The target was a cupin domain-containing protein from Flavobacteriaceae.

Target sequence: MNKNSITDIPIKGLNVTKIFTTDSTETLLISLEKGETFPTHTSPKTTLLVVLEGKIDFHIENKIVTLAKHQCYSFEKNIEHYVTAHKNSRFLIIR

Starting minibinder sequence: ERFYAVDEDGENLRRISREEYEAAAAEAEAAGEDHETFYRAVRKGGKLRFKRAGSDEPINPFFI

In silico complex, binder last:
Amino acid sequence: MNKNSITDIPIKGLNVTKIFTTDSTETLLISLEKGETFPTHTSPKTTLLVVLEGKIDFHIENKIVTLAKHQCYSFEKNIEHYVTAHKNSRFLIIR
Amino acid sequence: ERFYAVDEDGENLRRISREEYEAAAAEAEAAGEDHETFYRAVRKGGKLRFKRAGSDEPINPFFI
């Protein structure tokens, strides 16, 4: 995917899109509708999460990290987490 | 129970309806194709977890 707008992907249910991939890194764009859940999973690499809009709860290691627009959070590979959305949200996963 | 589809390149995952899942699964079965591009999520131990269609084993759709 070369040139695109992140707002071209509507916020409906859950959408996960690989927007940039190299041999060593990838960036995912997540759209998550208000009240939706990104089910429990792990990342294969240490990961940076960046909230572009909205507000989410990041659930990891029996704690909840609430993140709003422009807030960032990093987490280690192979740790289970899931995400819930307080409102229509978009965030990046960089790993 | 929730349903998801992954595109052929493995670059997009999106939530789909049960009706959409059932229609796609029937079409794939009639064509003799696998259902590996479809996932579901079920609640187990208080957490919603991804599973491959037709399997009880947890799966990480973007692990590769």
């Amino acid at each position: 995917m070369n040139k695109n707008s992140i707002t071209d992907i509507p916020i409906k249910g859950l959408n996960v899109t690989k927007i940039f991939t190299t041999d060593s890194t990838e960036t995912l764009l997540i759209s998550l509708e208000k009240g939706e859940t990104f089910p429990t999973h792990t990342s294969p690499k240490t990961t940076l999460l960046v909230v572009l809009e909205g507000k989410i709860d990041f659930h990891i290691e029996n704690k909840i990290v609430t993140l709003a627009k422009h807030q960032c959070y990093s987490f280690e590979k192979n740790i289970e987490h899931y995400v819930t959305a307080h409102k229509n949200s978009r965030f990046l996963i960089i790993r | 129970e929730r349903f998801y589809a992954v595109d052929e390149d493995g670059e997009n995952l999106r939530r789909i309806s049960r009706e959409e899942y059932e229609a796609a699964a029937a079409e794939a079965e009639a064509a003799g194709e696998d259902h590996e591009t479809f996932y579901r999520a079920v609640r187990k131990g208080g957490k919603l977890r991804f599973k491959r269609a037709g399997s009880d084993e947890p799966i990480n759709p973007f692990f590769i």

Every structure and every verdict on binding here came from computation, not measurement.

## Variant 1

With E11->Q + N12->F + R14->K + R49->F in the binder, predicted binding went down sharply. No reliable pose emerged, leaving only the old contacts as evidence. Binder N12 had hydrogen-bonded to target N15, T17 and the V16 backbone, and binder R49 had formed a salt bridge with target E80. Phenylalanine can do neither, which may explain the loss. The starting sequence remained the working design.

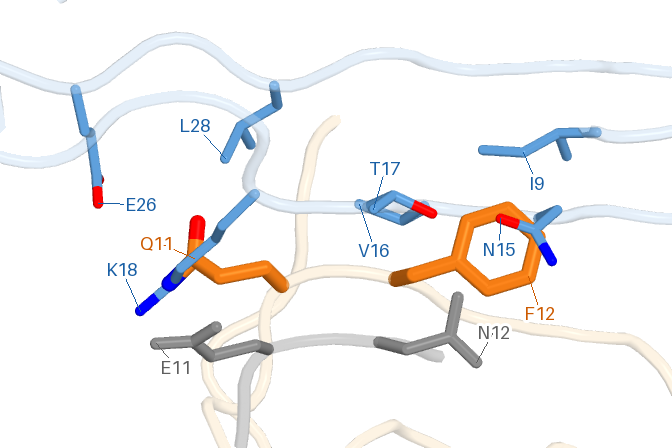
N12->F + E11->Q overlaid on the earlier pose near target N15, T17 and K18, with old side chains gray, new ones orange and target residues blue. These views use one predicted model apiece and draw its polar contacts as dashes; the discussion ignores those that don't recur across predictions.

## Variant 2

The sequence containing K47->R + F50->Y was predicted to bind far more loosely, and its placement was uncertain. Binder K47 had rested against target Y82, and binder F50 against target F38 and P39. A hydroxyl may have suited that nonpolar patch poorly, though neither swap was tested alone.

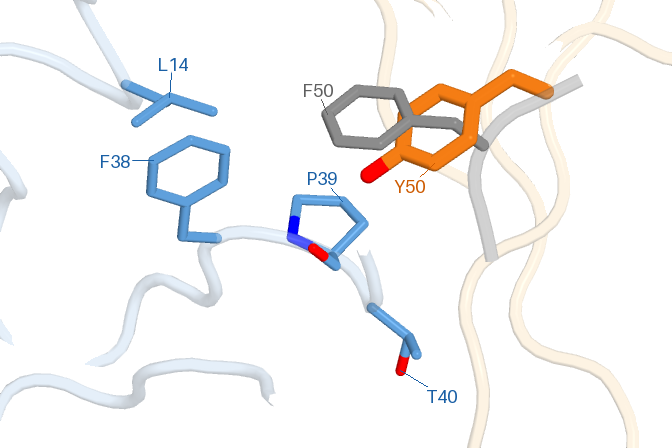
F50->Y overlaid on the earlier pose beside target F38 and P39.

## Variant 3

With L48->A + F50->Y, the modelled binder held the target far less firmly and had no dependable pose. Binder L48 had covered target T37 and P39. Shortening it while altering position 50 probably disturbed two neighboring contacts with the same proline.

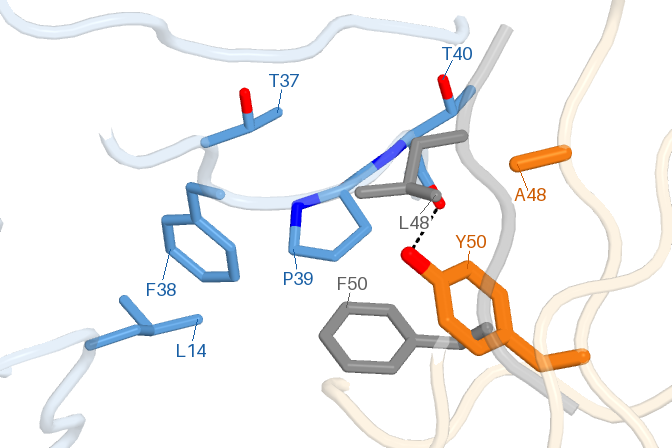
F50->Y + L48->A beside target T37 through T40.

## Variant 4

Predicted binding fell steeply with N12->A + R15->L, and the complex could not be modelled reliably. Binder R15 had paired with the backbone of target L14 and formed a salt bridge with target E36. Together with binder N12, it had supplied polar groups along this edge, which two nonpolar replacements perhaps served poorly.

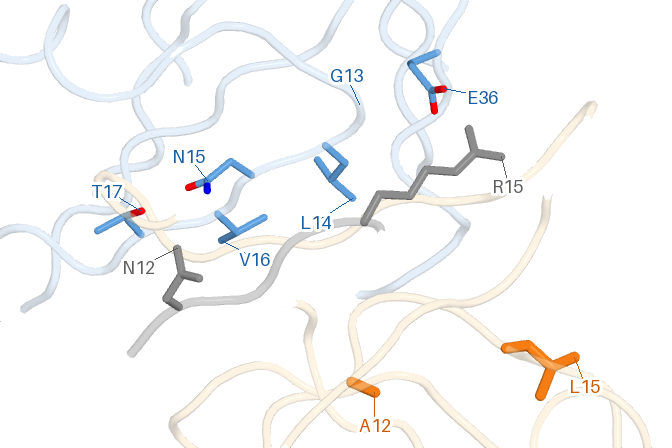
R15->L + N12->A overlaid on the earlier pose near target L14, N15, T17 and E36.

## Variant 5

The sequence containing L13->Q + R49->Y + F50->V + F62->W was expected to bind much more loosely. Binder L13 had nestled against target L14 and V16, and binder F62 also touched V16. A polar residue at 13 or a smaller one at 50 could have weakened hydrophobic packing, but four swaps and no trustworthy pose left the cause open.

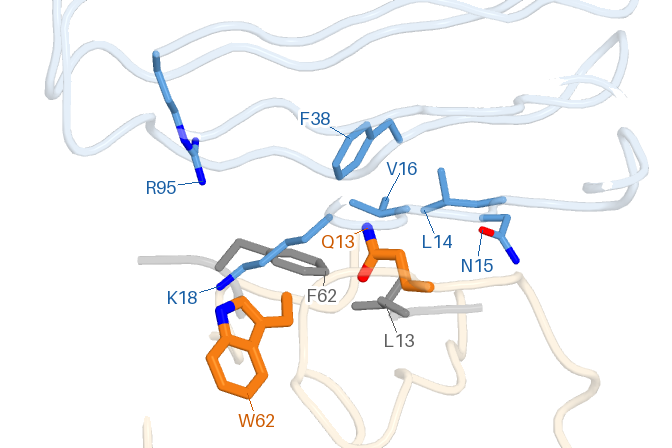
L13->Q + F62->W overlaid on the earlier pose near target L14, V16 and R95.

## Variant 6

With E11->A + L13->N, the binder's predicted hold was far weaker and its position unclear. Binder E11 had made a backbone hydrogen bond to target K18, which alanine could in principle keep. The likelier problem was a polar amide facing target L14 and V16.

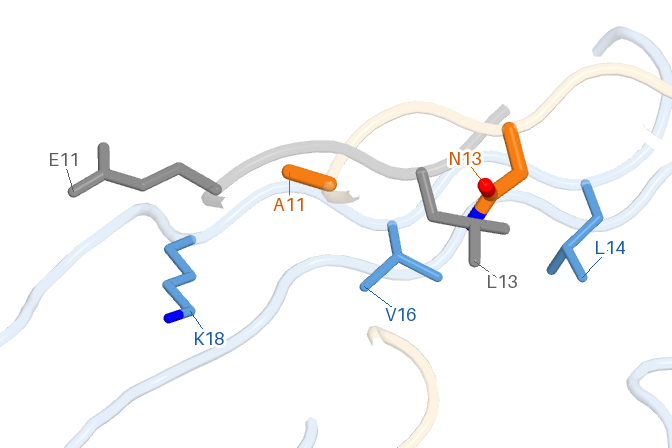
L13->N + E11->A beside target L14, V16 and K18.

## Variant 7

Computed binding dropped heavily with Y4->V + R14->E, and no convincing pose was found. Binder Y4 had spanned target L14 and P39, probably beyond valine's reach. Binder R14 had only grazed the target, although reversing its charge may also have mattered.

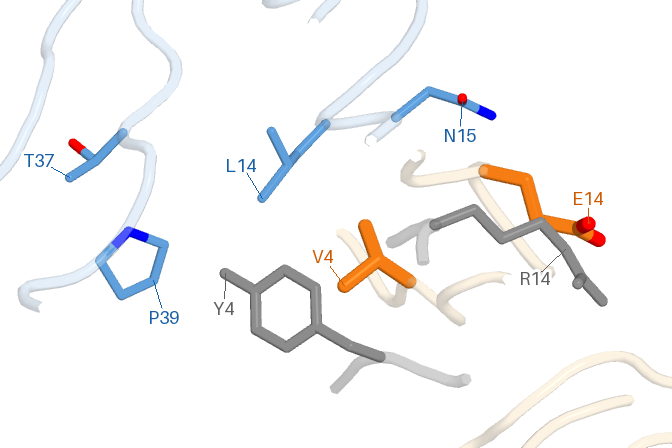
Y4->V + R14->E overlaid on the earlier pose near target L14, N15 and P39.

## Variant 8

The sequence containing L13->W + R14->W bound far more loosely in the prediction, with no settled placement. Tryptophan is hydrophobic, but may have been too bulky for the space binder L13 had filled against target L14 and V16. The working design was still the starting sequence.

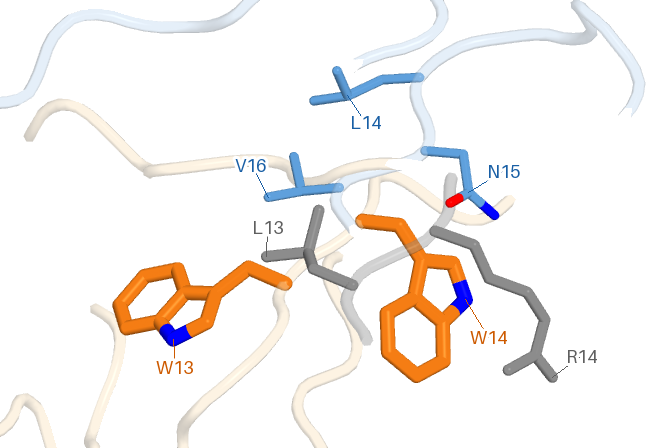
L13->W + R14->W overlaid on the earlier pose beside target L14, N15 and V16.

## Variant 9

With R2->Q + L48->H + F50->M + F63->L, the binder was predicted to hold less firmly. Its pose was uncertain, but glutamine could not retain binder R2's salt bridge to target E36. The other swaps altered side chains that had met target T37, F38, P39 and P44, so poorer packing was also plausible.

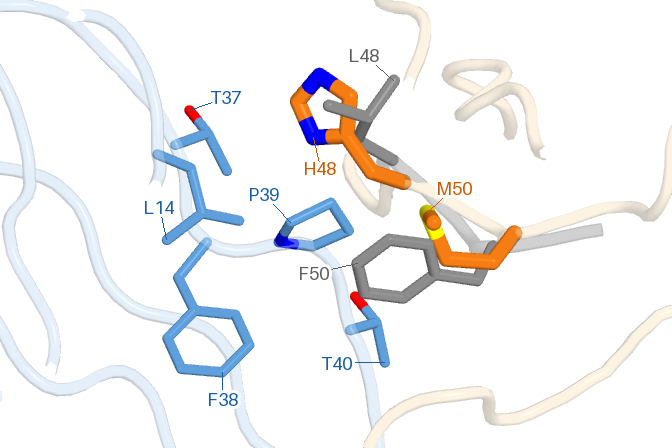
L48->H + F50->M beside target T37, F38 and P39.

## Variant 10

Predicted binding went up with N12->Q + R15->Q. Binder Q12 kept the hydrogen bond to target T17 and leaned on N15, giving up the bonds to N15 and V16. Binder Q15 lost the salt bridge to target E36, but kept its backbone pairing with target L14 and added packing and another hydrogen bond there. That closer fit to the strand may have outweighed the losses. This became the working design.

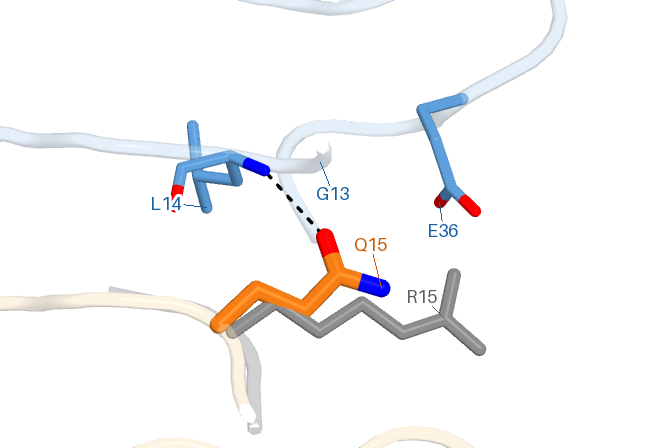
R15->Q beside target G13, L14 and E36.

## Variant 11

The sequence containing R49->Y + I64->L was predicted to bind more tightly. Binder Y49 still lay against target T40 and replaced the salt bridge to target E80 with packing and a hydrogen bond, suggesting that a ring with a polar tip suited the spot. Binder L64 touched target F38 and H41 as isoleucine had, though a backbone bond to target R95 disappeared. Both swaps were carried forward.

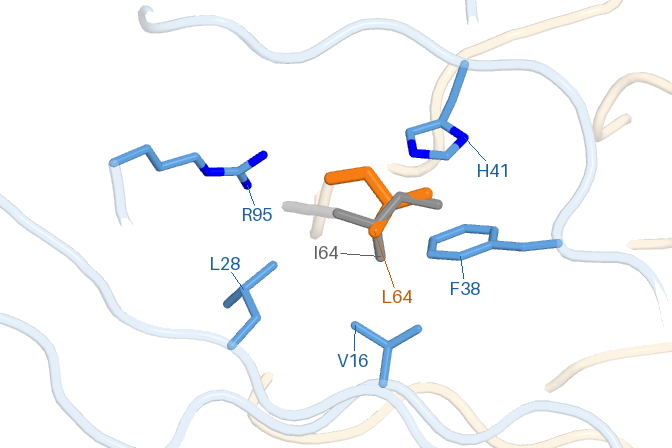
I64->L near target F38, H41 and R95.

## Variant 12

With D34->P + I59->Q, the modelled binder held the target more firmly. Neither loop position made lasting contact before or after, so direct contacts did not explain the gain. The backbone of binder F63 acquired a hydrogen bond to target R95, possibly through a change in loop shape. Both swaps joined the working design.

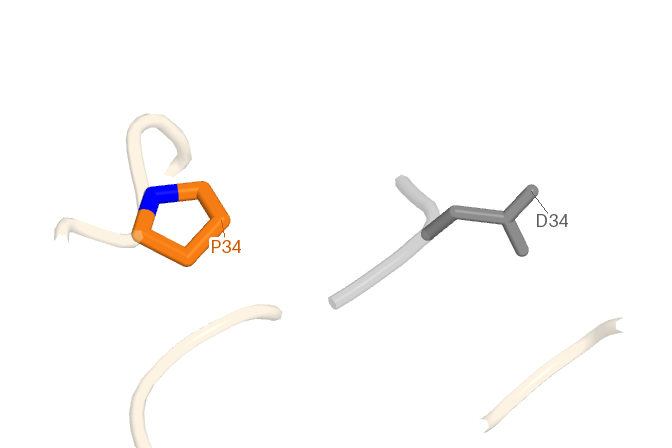
D34->P, with the old binder overlaid on the new pose and no target residue close enough to draw.

## Variant 13

Predicted binding went down with Y49->A + F50->W. Binder W50 kept its contact with target F38 and P39 and added a hydrogen bond to the T40 backbone. However, binder A49 lost target T40 and E80, and binder N60 lost its bonds to target T42. The new bond apparently could not compensate.

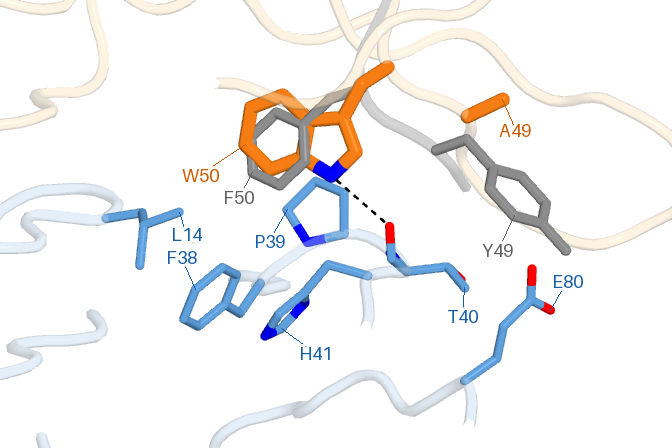
F50->W + Y49->A near target F38, P39, T40 and E80.

## Variant 14

The sequence containing R2->A + E11->S + Q12->R + L48->G was expected to bind more loosely. Backbone hydrogen bonds at binder positions 11 and 48 survived. Position 2 lost its salt bridge to target E36, 12 its hydrogen bond to target T17, and 48 its packing against target T37. Those side-chain losses seemed to matter, even though binder R43 took over the salt bridge.

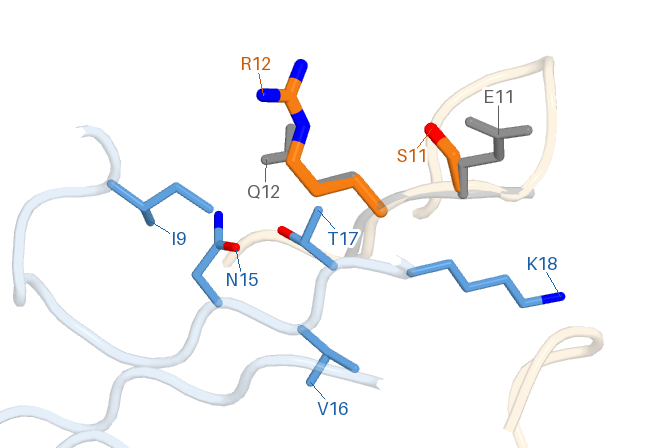
Q12->R + E11->S beside target N15, T17 and K18.

## Variant 15

With E11->Y + K47->I, the binder's computed hold was far weaker. Local contacts did not explain this: binder Y11 kept the backbone bond to target K18 and added packing, while binder I47 still met target Y82. The cost may have been indirect, since binder Y49 let go of target E80 and binder Q15 lost its packing against target L14.

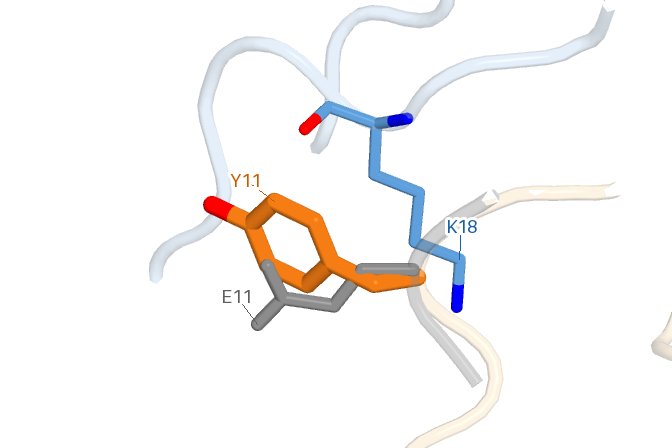
E11->Y beside target K18.

## Variant 16

Predicted binding fell sharply with L13->S + L64->I. Binder S13 kept its backbone bond to target V16 but lost the packing against L14 and V16, and neighboring binder Q12 lost target N15 and T17. Binder I64 also slipped away from target F38 and H41. Since isoleucine had fitted there earlier, the small, polar serine was the stronger suspect.

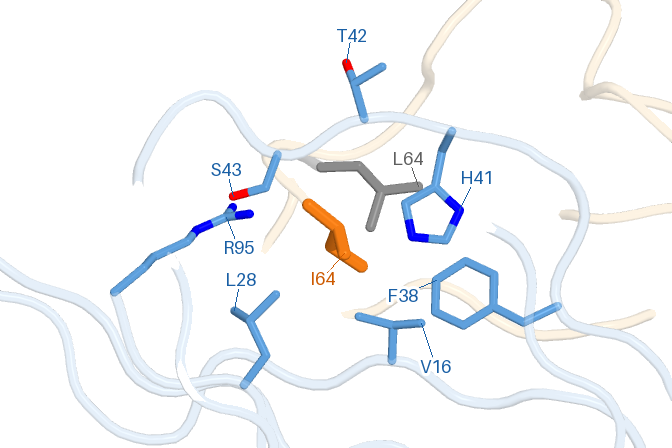
L64->I near target V16, F38 and H41.

## Variant 17

The sequence containing D9->V + L13->M + K51->A + N60->T was predicted to bind more tightly. Binder M13 preserved leucine's contacts with target L14 and V16, as might be expected of a flexible hydrophobic chain. Binder T60 gave up the hydrogen bonds to target T42, and binder L64 traded target H41 for V16. Positions 9 and 51 made no regular contact either way. No single swap clearly explained the gain, and all four entered the working design.

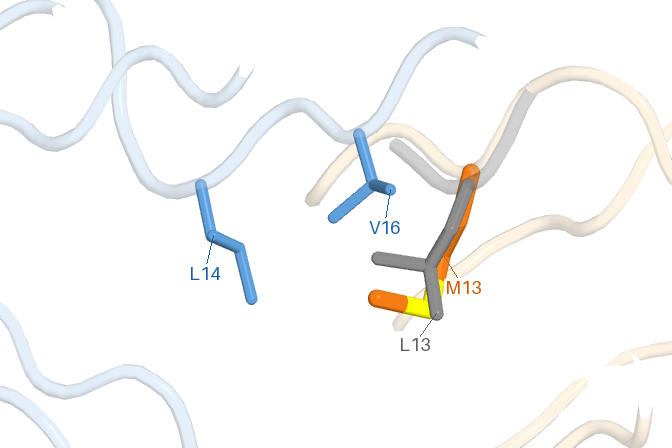
L13->M beside target L14 and V16.

## Variant 18

With E11->M + Y49->L + F63->V + L64->K, the modelled binder held the target far less firmly. Binder V63 lost target V16 and K18, binder K64 left target V16 and F38, and both lost backbone bonds to target R95. Binder L49 could not hydrogen-bond to target E80. A smaller side chain next to a charged one probably released the tail from its hydrophobic patch.

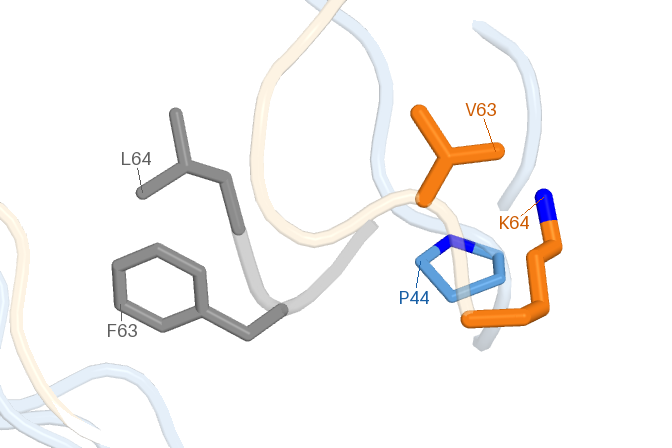
L64->K + F63->V near target P44, with the old binder overlaid on the new pose.

## What the predictions favored

The best design was variant 17, with far better predicted binding than the start. It carried D9->V + N12->Q + L13->M + R15->Q + D34->P + R49->Y + K51->A + I59->Q + N60->T + I64->L.

Final sequence: ERFYAVDEVGEQMRQISREEYEAAAAEAEAAGEPHETFYRAVRKGGKLYFARAGSDEPQTPFFL

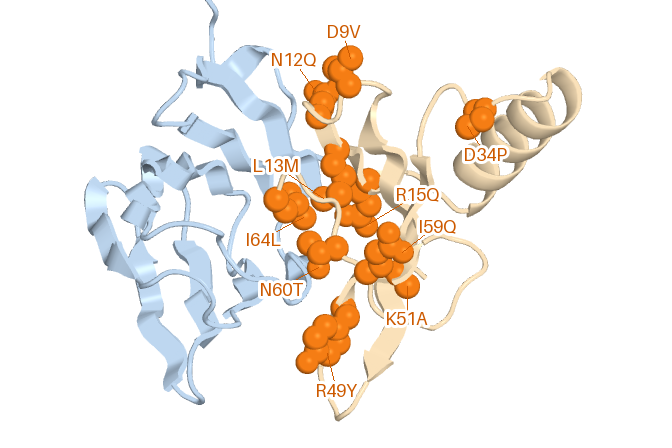
The final complex, with the target pale blue, the binder pale orange and side chains changed from the start as orange spheres.

Because swaps always came in groups, preferences at single positions remained inferences. The predictions favored backbone pairing of binder positions 11, 13 and 15 with target K18, V16 and L14. Along that stretch they preferred glutamine at 12 and 15 and a medium-sized hydrophobic residue, leucine or methionine, at 13. Binder Y4, L48 and F50 supplied nonpolar surface around target P39, while binder Y49 and R2 offered polar partners to target E80 and E36. In the tail, binder F63 and L64 covered target V16 and F38 and presented their backbone to target R95.

The predictions disfavored variants with polar or very bulky residues at binder position 13, nonpolar ones at 12 and 15, smaller ones at 4, 48 or 63, no hydrogen-bonding group at 49, a charge at 64, or any tested replacement of R2, E11, R14, K47 or F50.